Biochemist: The target is a lipocalin from Rhipicephalus: MGDKWLYYILLLSVCYSMVDCLPTLIRKTYDIQKFVWTKSLIWTYNTTRRGHEICKVDKMKYINHTTIIYHHYAFKQYGTKVAYTVVGQFYNDRKDLMVARVPGYKIKEELIYYNHERKCAVIRVTTPFIGGFQTFDLRVWDSHLKLGPAPECVRKFSKKEKNGHVIYSERCRHIHESKQQMPSPLQQKQQG

The starting binder is a nanobody, numbered sequentially along its chain: QVQLVESGGGMVQPGGSLRLSCAASGFTDDVLYMSWVRRAPGKGPEWVSYILVDTGSTDYADSVKGRFTISRDNAKNTLYLQMNSLKPEDTALYYCARLELGSGGDAVNIWGQGTQVTVSS

Predicted structure:
């Protein structure tokens, strides 16, 4: 009995019950270098990271097949602008992985979804704090922001965690040009 | 010149509610976000919540999430903080703040004078 249909159904059933299996079986492992290899600014449009960073953007300065150097910009709470250099390392045996050195520690960035046509990605970010705290970012190239993030990128992001929030605004677009730093008036008011 | 004026503070018993307002005067075309920050006696400043003006996206500190709601009235250029289920730990001076952007990505951070909230029996 040549019931090849039953074999295909069984194979699909086994793969479906392993939640992470389908993307691996259907698609090639994503390559984070292809996402970050651009002169375009890369905005973090949406994030599950709690707190006070908004207008988060990266500007690539140098890249090769082992290393990326980029400038990171954001507004923190109280409106303080931050700008610092990040050095990222790529790995031949984990093309989906970049380990980024930020001031004071390393973070792990894993590309879990990439839409090449729309230049958006879902990134898992692991910080080195107790137990390896994980958040998710939806990131988009500046050159592809006019249509907003692709619906599929939004859907993949939403599947990872229910409570993301938007941290991009069109008013952000010049943050990488600003030189102003302002002390908090709350500290001044506390002293007076 | 832009000014922020907070109001709606006062004394309330634990479990009570208050609604803070922050009225702005002057121009508002370049506002990126508005926020609430509080300072309890003997403590440093604590960010409470923000709202992005163009998207309405919000976030909250863990200590107030689920109890406080930030909102704004675009027509009146007024920011609100609805505070429910108040606790003695919420006692603080509450400041309204907003970040205004200039040309070239320069920023001006504008603060109000604060309104006192006291939660005690």
């Amino acid at each position: 009995m040549g019931d090849k249909w039953l074999y295909y159904i069984l194979l699909l059933s086994v793969c479906y019950s392993m939640v992470d299996c389908l993307p691996t079986l259907i698609r090639k492992t994503y390559d984070i270098q292809k996402f970050v290899w651009t002169k375009s600014l890369i905005w973090t449009y949406n994030t599950t990271r709690r707190g006070h960073e908004i207008c988060k953007v990266d500007k690539m300065k140098y890249i090769n097949h082992t290393t990326i150097i980029y400038h990171h910009y954001a507004f923190k709470q109280y409106g303080t602008k931050v700008a610092y250099t990040v050095v990222g390392q790529f790995y031949n045996d984990r093309k989906d992985l970049m380990v980024a050195r930020v001031p004071g520690y390393k973070i792990k960035e894993e590309l879990i979804y990439y839409n090449h046509e729309r230049k958006c990605a879902v990134i898992r970010v692991t910080t080195p704090f107790i137990g390896g705290f994980q958040t998710f970012d939806l990131r988009v190239w500046d050159s592809h922001l006019k249509l907003g993030p692709a619906p599929e990128c939004v859907r993949k992001f939403s599947k990872k965690e229910k409570n993301g929030h938007v941290i991009y605004s069109e008013r952000c677009r010049h943050i990488h040009e600003s030189k102003q730093q302002m002390p908090s008036p709350l500290q001044q008011k506390q002293q007076g | 010149q832009v000014q922020l004026v907070e109001s709606g503070g006062g004394m309330v018993q634990p479990g009570g509610s208050l609604r803070l307002s922050c009225a702005a005067s002057g121009f508002t075309d370049d506002v990126l976000y508005m926020s609430w920050v509080r300072r309890a006696p003997g403590k440093g400043p604590e960010w409470v919540s923000y709202i992005l003006v163009d998207t309405g996206s919000t976030d909250y500190a863990d200590s107030v999430k689920g109890r406080f709601t930030i909102s704004r009235d675009n027509a009146k250029n007024t920011l609100y903080l609805q505070m429910n289920s108040l606790k003695p730990e919420d006692t603080a001076l509450y400041y309204c703040a907003r970040l205004e952007l200039g040309s070239g990505g320069d920023a001006v951070n504008i603060w109000g004078q604060g309104t006192q909230v006291t939660v005690s029996s």

Structural biologist: Every structure and binding outcome here is a prediction, with no measurement behind it.

Biochemist: What comes of changing the binder's leucine 52 to aspartate and glycine 104 to aspartate?

Structural biologist: Computed binding drops sharply. Leu52 in CDR2 rests against the target's Ile167, while Gly104 in CDR3 grazes a stretch including target Glu177. The variant has no reliable placement. Negative charge may suit neither the hydrophobic neighbour nor the acidic one.

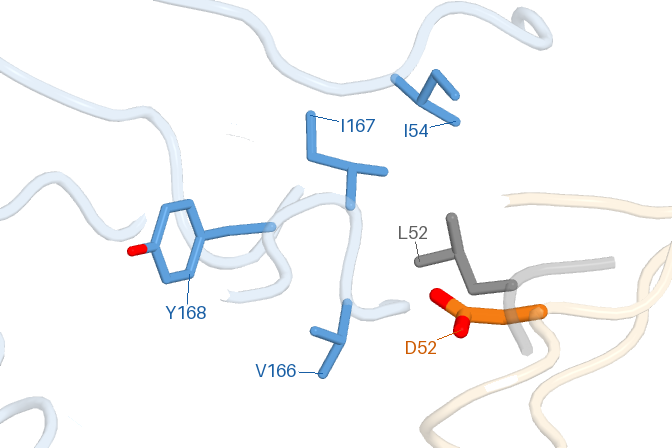
Leucine 52 to aspartate, with the old side chain gray, the new one orange and target residues, including Ile54 and Ile167, blue. Throughout, dashed lines are the polar contacts of just the one model drawn; the text counts only contacts that most of the models share.

Biochemist: So the starting design remains the template, the best so far. What about leucine 32 to glycine, aspartate 54 to glycine and threonine 55 to valine?

Structural biologist: That ranks far lower. Leu32 in CDR1 touches target Ile54, Cys55 and Phe75. In CDR2, Asp54 hydrogen-bonds to target Ser169 and the Glu170 backbone, while Thr55 is peripheral. The new pose is uncertain, but glycines cannot supply those side-chain contacts.

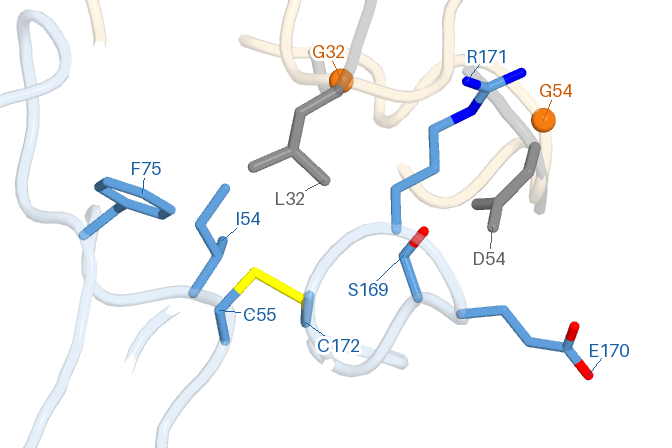
Leucine 32 to glycine and aspartate 54 to glycine, overlaid on the template's pose near target Phe75 and Ser169.

Biochemist: And aspartate 29 to glycine, threonine 58 to isoleucine and asparagine 109 to glycine?

Structural biologist: Computed binding falls a long way, leaving no dependable pose. Asn109 in CDR3 hydrogen-bonds to the backbone of target Tyr78, Asp29 in CDR1 uses its own backbone to bond target Arg171, and Thr58 in CDR2 hardly participates. Losing the asparagine's amide could matter, though the trial doesn't isolate it.

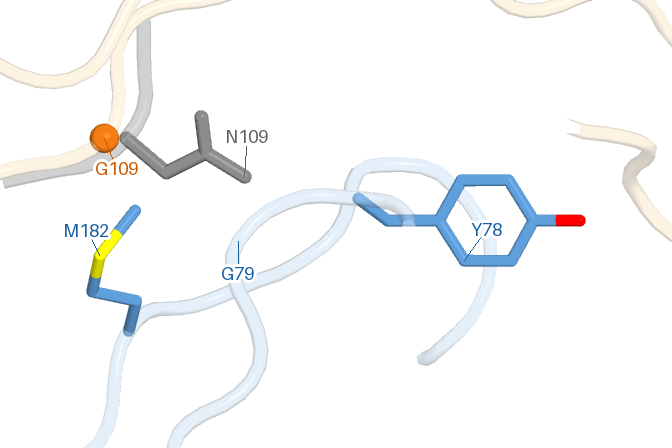
Asparagine 109 to glycine, beside target Tyr78 and Gly79.

Biochemist: How do aspartate 29 to serine and aspartate 59 to glutamate fare?

Structural biologist: They rank lower. Position 29 loses its bond to target Arg171. In CDR2, Glu59 still leans on target His165 but lacks the aspartate's salt bridge to Arg50. The charge is unchanged, so the extra length may misplace the carboxylate.

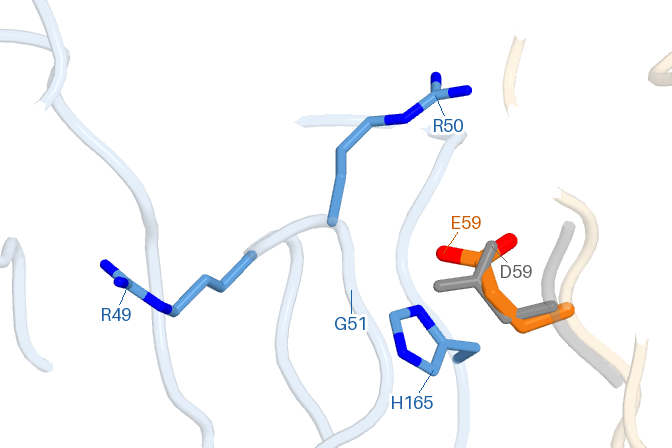
Aspartate 59 to glutamate, near target Arg50 and His165.

Biochemist: What about threonine 55 to tryptophan with leucine 99 to tryptophan?

Structural biologist: The pair ranks far below the template. Thr55 only brushes target Tyr168, whereas Leu99 in CDR3 sits against target Phe75 and Gly79. There may be too little room for an indole ring, but the variant's placement is too uncertain to show that.

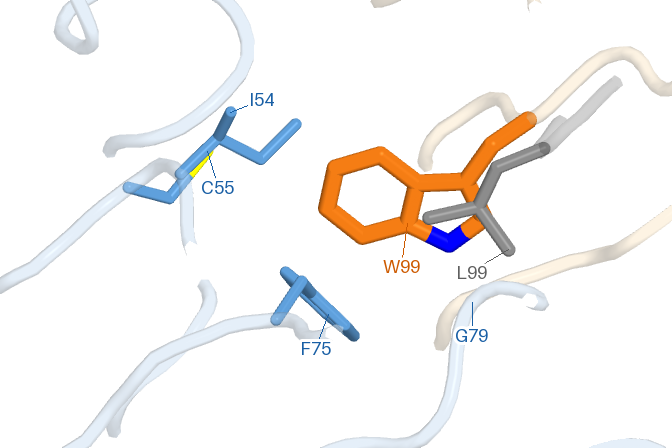
Leucine 99 to tryptophan, beside target Phe75 and Gly79.

Biochemist: Next come tyrosine 50 to serine and threonine 58 to asparagine.

Structural biologist: Computed binding goes down. Tyr50 in CDR2 lies against target His52 and Ile54, and Thr58 just reaches target His165. No trustworthy pose emerges, though serine is probably too small to cover what the ring covers.

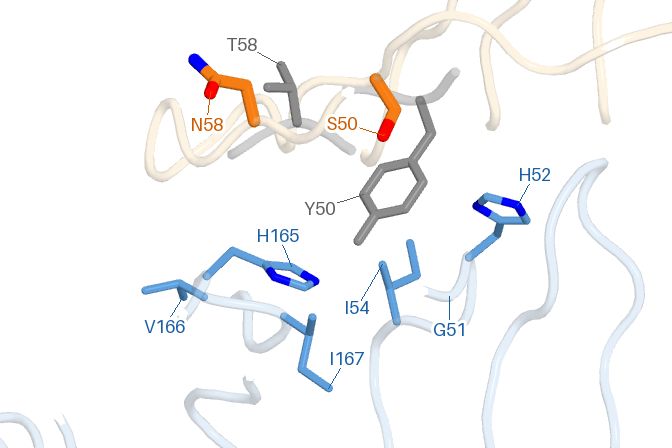
Tyrosine 50 to serine and threonine 58 to asparagine, with target His52, Ile54 and His165.

Biochemist: And aspartate 59 to tyrosine with glycine 104 to asparagine?

Structural biologist: This trial ranks lower, with the pose unresolved. Tyrosine cannot replace Asp59's salt bridge to target Arg50, which is one plausible cause. Gly104 makes little contact, but replacing it could restrict CDR3.

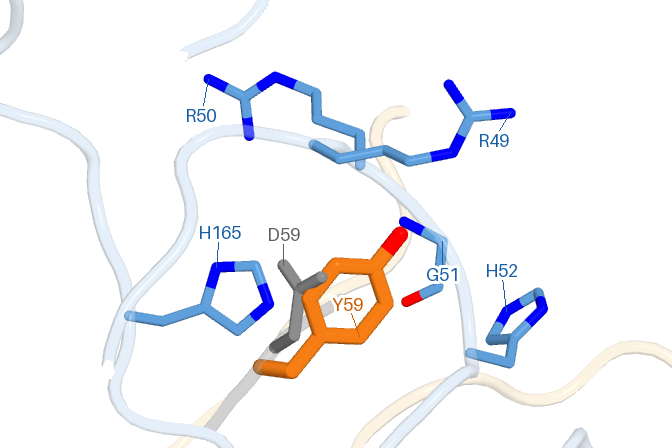
Aspartate 59 to tyrosine, near target Arg50, Gly51 and His165.

Biochemist: What happens with tyrosine 50 to phenylalanine and leucine 52 to glycine?

Structural biologist: Computed binding goes down steeply, and the binder can't be placed with confidence. Position 50 loses its hydroxyl, while position 52 loses the whole side chain that meets target Ile167. I suspect the lost hydrophobic contact, but either could contribute.

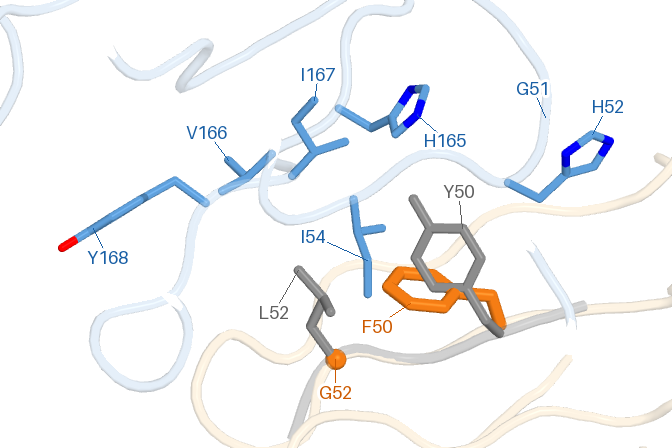
Tyrosine 50 to phenylalanine and leucine 52 to glycine, overlaid on the template's pose near target Ile54 and Ile167.

Biochemist: How about leucine 99 to glycine and valine 108 to phenylalanine, both in CDR3?

Structural biologist: The ranking is essentially unchanged, so the template stays. Leu99's contacts with target Phe75 and Gly79 disappear, as does Val108's faint touch on target Met182, and neither replacement makes a lasting contact. Leu99 therefore looks dispensable.

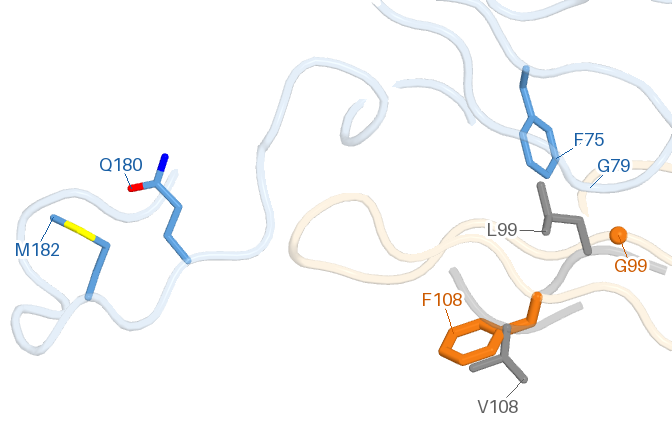
Leucine 99 to glycine and valine 108 to phenylalanine, with target Phe75, Gly79 and Met182.

Biochemist: And tyrosine 33 to phenylalanine with leucine 99 to glycine?

Structural biologist: That ranks higher and becomes the template. In CDR1, Tyr33 touches target Ile54 and hydrogen-bonds to the Gly79 backbone. Phe33 gives up that bond but meets target Ile54, Phe75 and Gln77. The pose shifts, and binder Leu101 trades target Arg171 for Cys172 and Ile175. Gly99 only skims Phe75 and brings no gain in the preceding pair, so the more hydrophobic ring may be responsible, perhaps helped by the space glycine leaves.

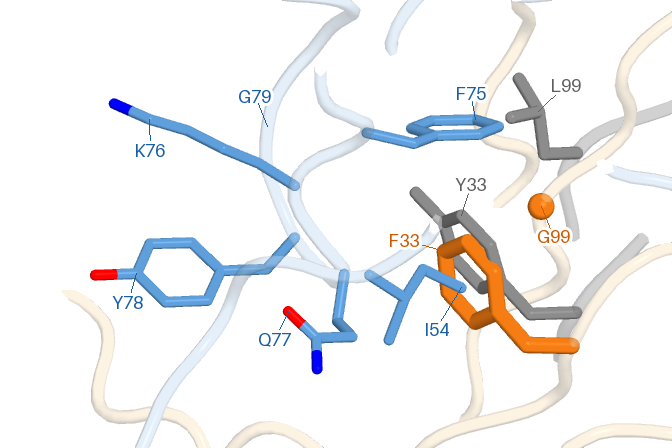
Tyrosine 33 to phenylalanine and leucine 99 to glycine, with target Ile54, Phe75 and Gln77.

Biochemist: From there, what do valine 31 to leucine and glycine 99 to glutamate do?

Structural biologist: They send computed binding far down, without a credible pose. Val31 in CDR1 bonds target Arg171 through its backbone, which leucine could also do. Glutamate would add bulk and charge beside target Phe75, arguably the likelier problem.

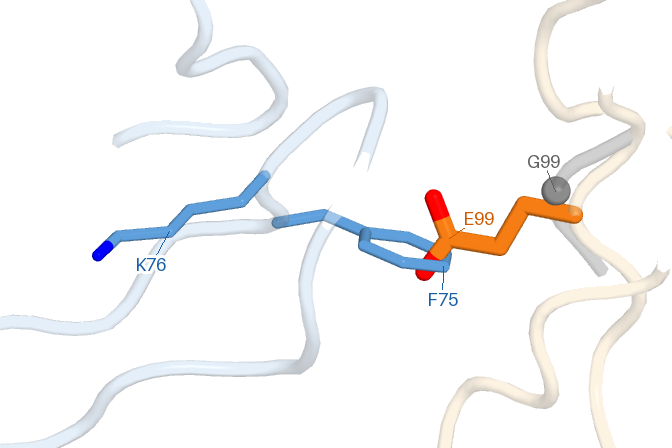
Glycine 99 to glutamate, overlaid on the template's pose beside target Phe75 and Lys76.

Biochemist: What about valine 31 to threonine and leucine 32 to isoleucine?

Structural biologist: Computed binding goes up, and both substitutions join the template. Thr31 keeps the backbone bond to target Arg171. Ile32 retains target Phe75 and Arg171 while releasing Ile54 and Cys55, and binder Val53 now reaches Arg171. Branching near the backbone might shape CDR1 favorably, but the contacts don't clearly explain the gain.

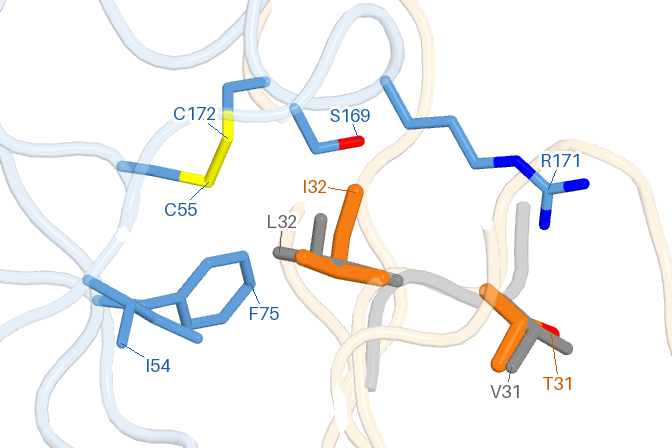
Valine 31 to threonine and leucine 32 to isoleucine, near target Phe75 and Arg171.

Biochemist: Next are aspartate 29 to tyrosine and serine 35 to glutamine, both in CDR1.

Structural biologist: The variant ranks lower. The old residues make only glancing contact, whereas Tyr29's backbone bonds target Arg171 and Gln35 meets target Tyr78. Elsewhere, though, binder Val53 and Ser103 lose their packing, and Asp59 loses a hydrogen bond to target His165. Those losses may outweigh the gains.

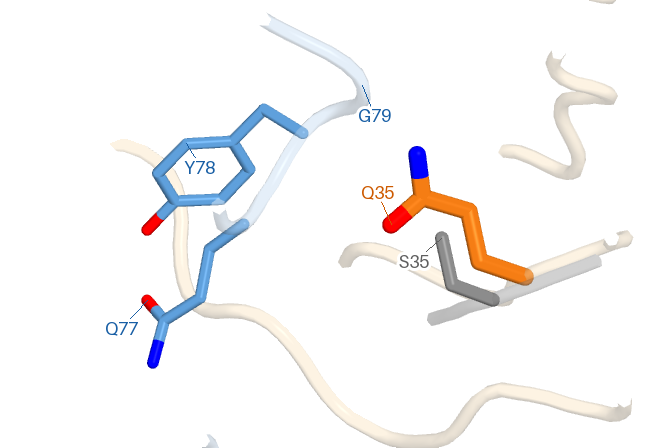
Serine 35 to glutamine, beside target Gln77 and Tyr78.

Biochemist: And isoleucine 32 to glutamate, aspartate 59 to phenylalanine and glutamate 100 to leucine?

Structural biologist: They rank much lower, with no settled pose. A charge replaces Ile32's hydrophobic contact with target Phe75, and phenylalanine cannot reproduce Asp59's polar bonds to target Arg50, Gly51 and His165. Either mismatch could be costly. Glu100 in CDR3 has little contact to lose.

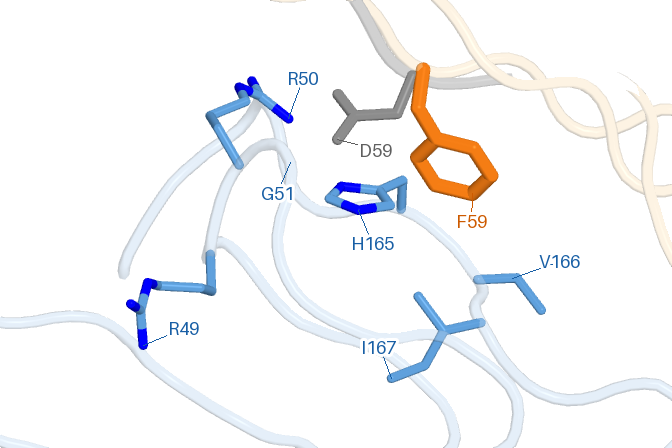
Aspartate 59 to phenylalanine, overlaid on the template's pose near target Arg50 and His165.

Biochemist: How do aspartate 29 to glutamine, leucine 101 to tyrosine and glycine 102 to leucine fare?

Structural biologist: Computed binding falls heavily. Leu101 in CDR3 nestles among target Phe75, Cys172, His174 and Ile175, while Asp29 and Gly102 are marginal. Larger residues may crowd that patch, although the resulting pose is too doubtful to tell.

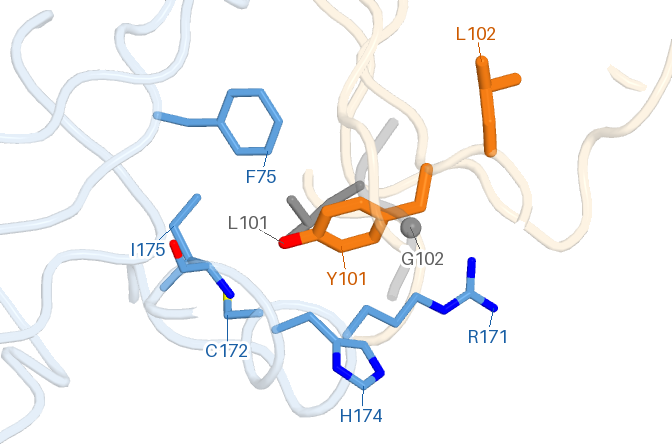
Leucine 101 to tyrosine and glycine 102 to leucine, overlaid on the template's pose near target Phe75, His174 and Ile175.

Biochemist: What about phenylalanine 33 to tyrosine with glutamate 100 to valine?

Structural biologist: It ranks far lower and has no reliable placement. In the template, Phe33 lies against target Ile54, Phe75 and Gly79, and Glu100 grazes Phe75. The restored hydroxyl may no longer fit, or valine may distort CDR3.

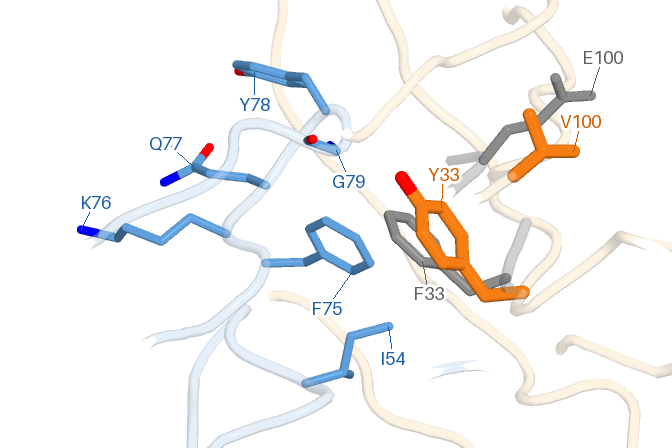
Phenylalanine 33 to tyrosine and glutamate 100 to valine, with target Ile54, Phe75 and Gly79.

Biochemist: And threonine 55 to serine, glutamate 100 to valine and valine 108 to proline?

Structural biologist: Computed binding drops greatly, and the pose becomes uncertain. None of the original residues does more than brush the target, so contacts don't explain it. Proline could reshape CDR3, and Val100 is a suspect shared with the previous trial.

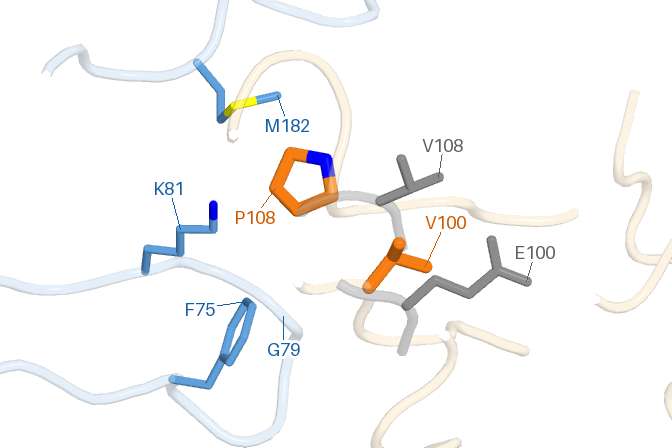
Valine 108 to proline and glutamate 100 to valine, near target Phe75, Lys81 and Met182.

Biochemist: What comes of leucine 52 to isoleucine, glutamate 100 to serine and leucine 101 to valine?

Structural biologist: The variant ranks higher, and all three are kept. Ile52 holds target Ile167 and adds Ile54. Val101 loses target Cys172 but retains Phe75, His174 and Ile175, while Ser100 stays peripheral. Binder Ser35 and Tyr50 also gain contacts with target Gln77, though a few contacts elsewhere go. Reshaped hydrophobic side chains may fit more snugly, but no single substitution can take the credit.

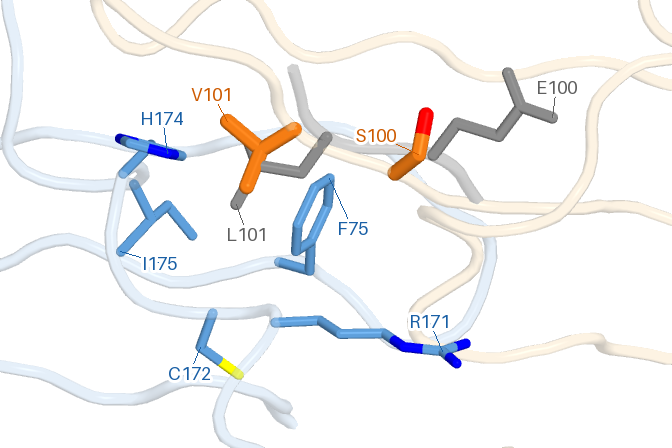
Leucine 101 to valine and glutamate 100 to serine, near target Phe75, His174 and Ile175.

Biochemist: Which design is best overall?

Structural biologist: That one, which ranks far above the start and carries Thr31, Ile32, Phe33, Ile52, Gly99, Ser100 and Val101: QVQLVESGGGMVQPGGSLRLSCAASGFTDDTIFMSWVRRAPGKGPEWVSYIIVDTGSTDYADSVKGRFTISRDNAKNTLYLQMNSLKPEDTALYYCARGSVGSGGDAVNIWGQGTQVTVSS

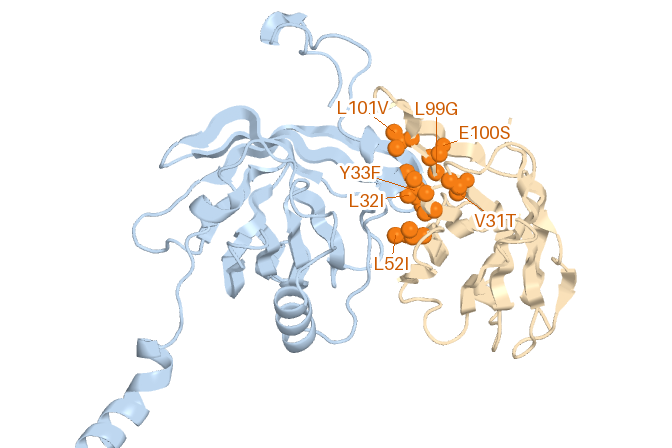
The final complex, with the target pale blue, the binder pale orange and side chains that differ from the start as orange spheres.

Biochemist: So what does this target want from a binder?

Structural biologist: The predictions favor a closely fitted hydrophobic centre. The binder's Ile32, Phe33 and Val101 gather around target Phe75, and Ile52 spans target Ile54 and Ile167. That suggests branched aliphatic side chains at 32, 52 and 101, a plain aromatic ring at 33, and small residues at 99 and 100. Alongside, binder Tyr50 covers target Ile54 and Gln77, and framework Val37 and Trp47 meet target Tyr78.

Around that centre, they favor short polar side chains: binder Asp54 for target Ser169, Ser35 and Asn109 for the target backbone at Gln77 and Tyr78, and Asp59 against target Arg50 and His165, though its salt bridge is absent from the final model. CDR1's backbone holds target Arg171.

Because substitutions come in groups, the warnings are inferences. The predictions disfavor charge or glycine at 32 and 52, bulky aromatics at 99 and 101, glutamate at 99, valine at 100, and larger replacements for Asp59.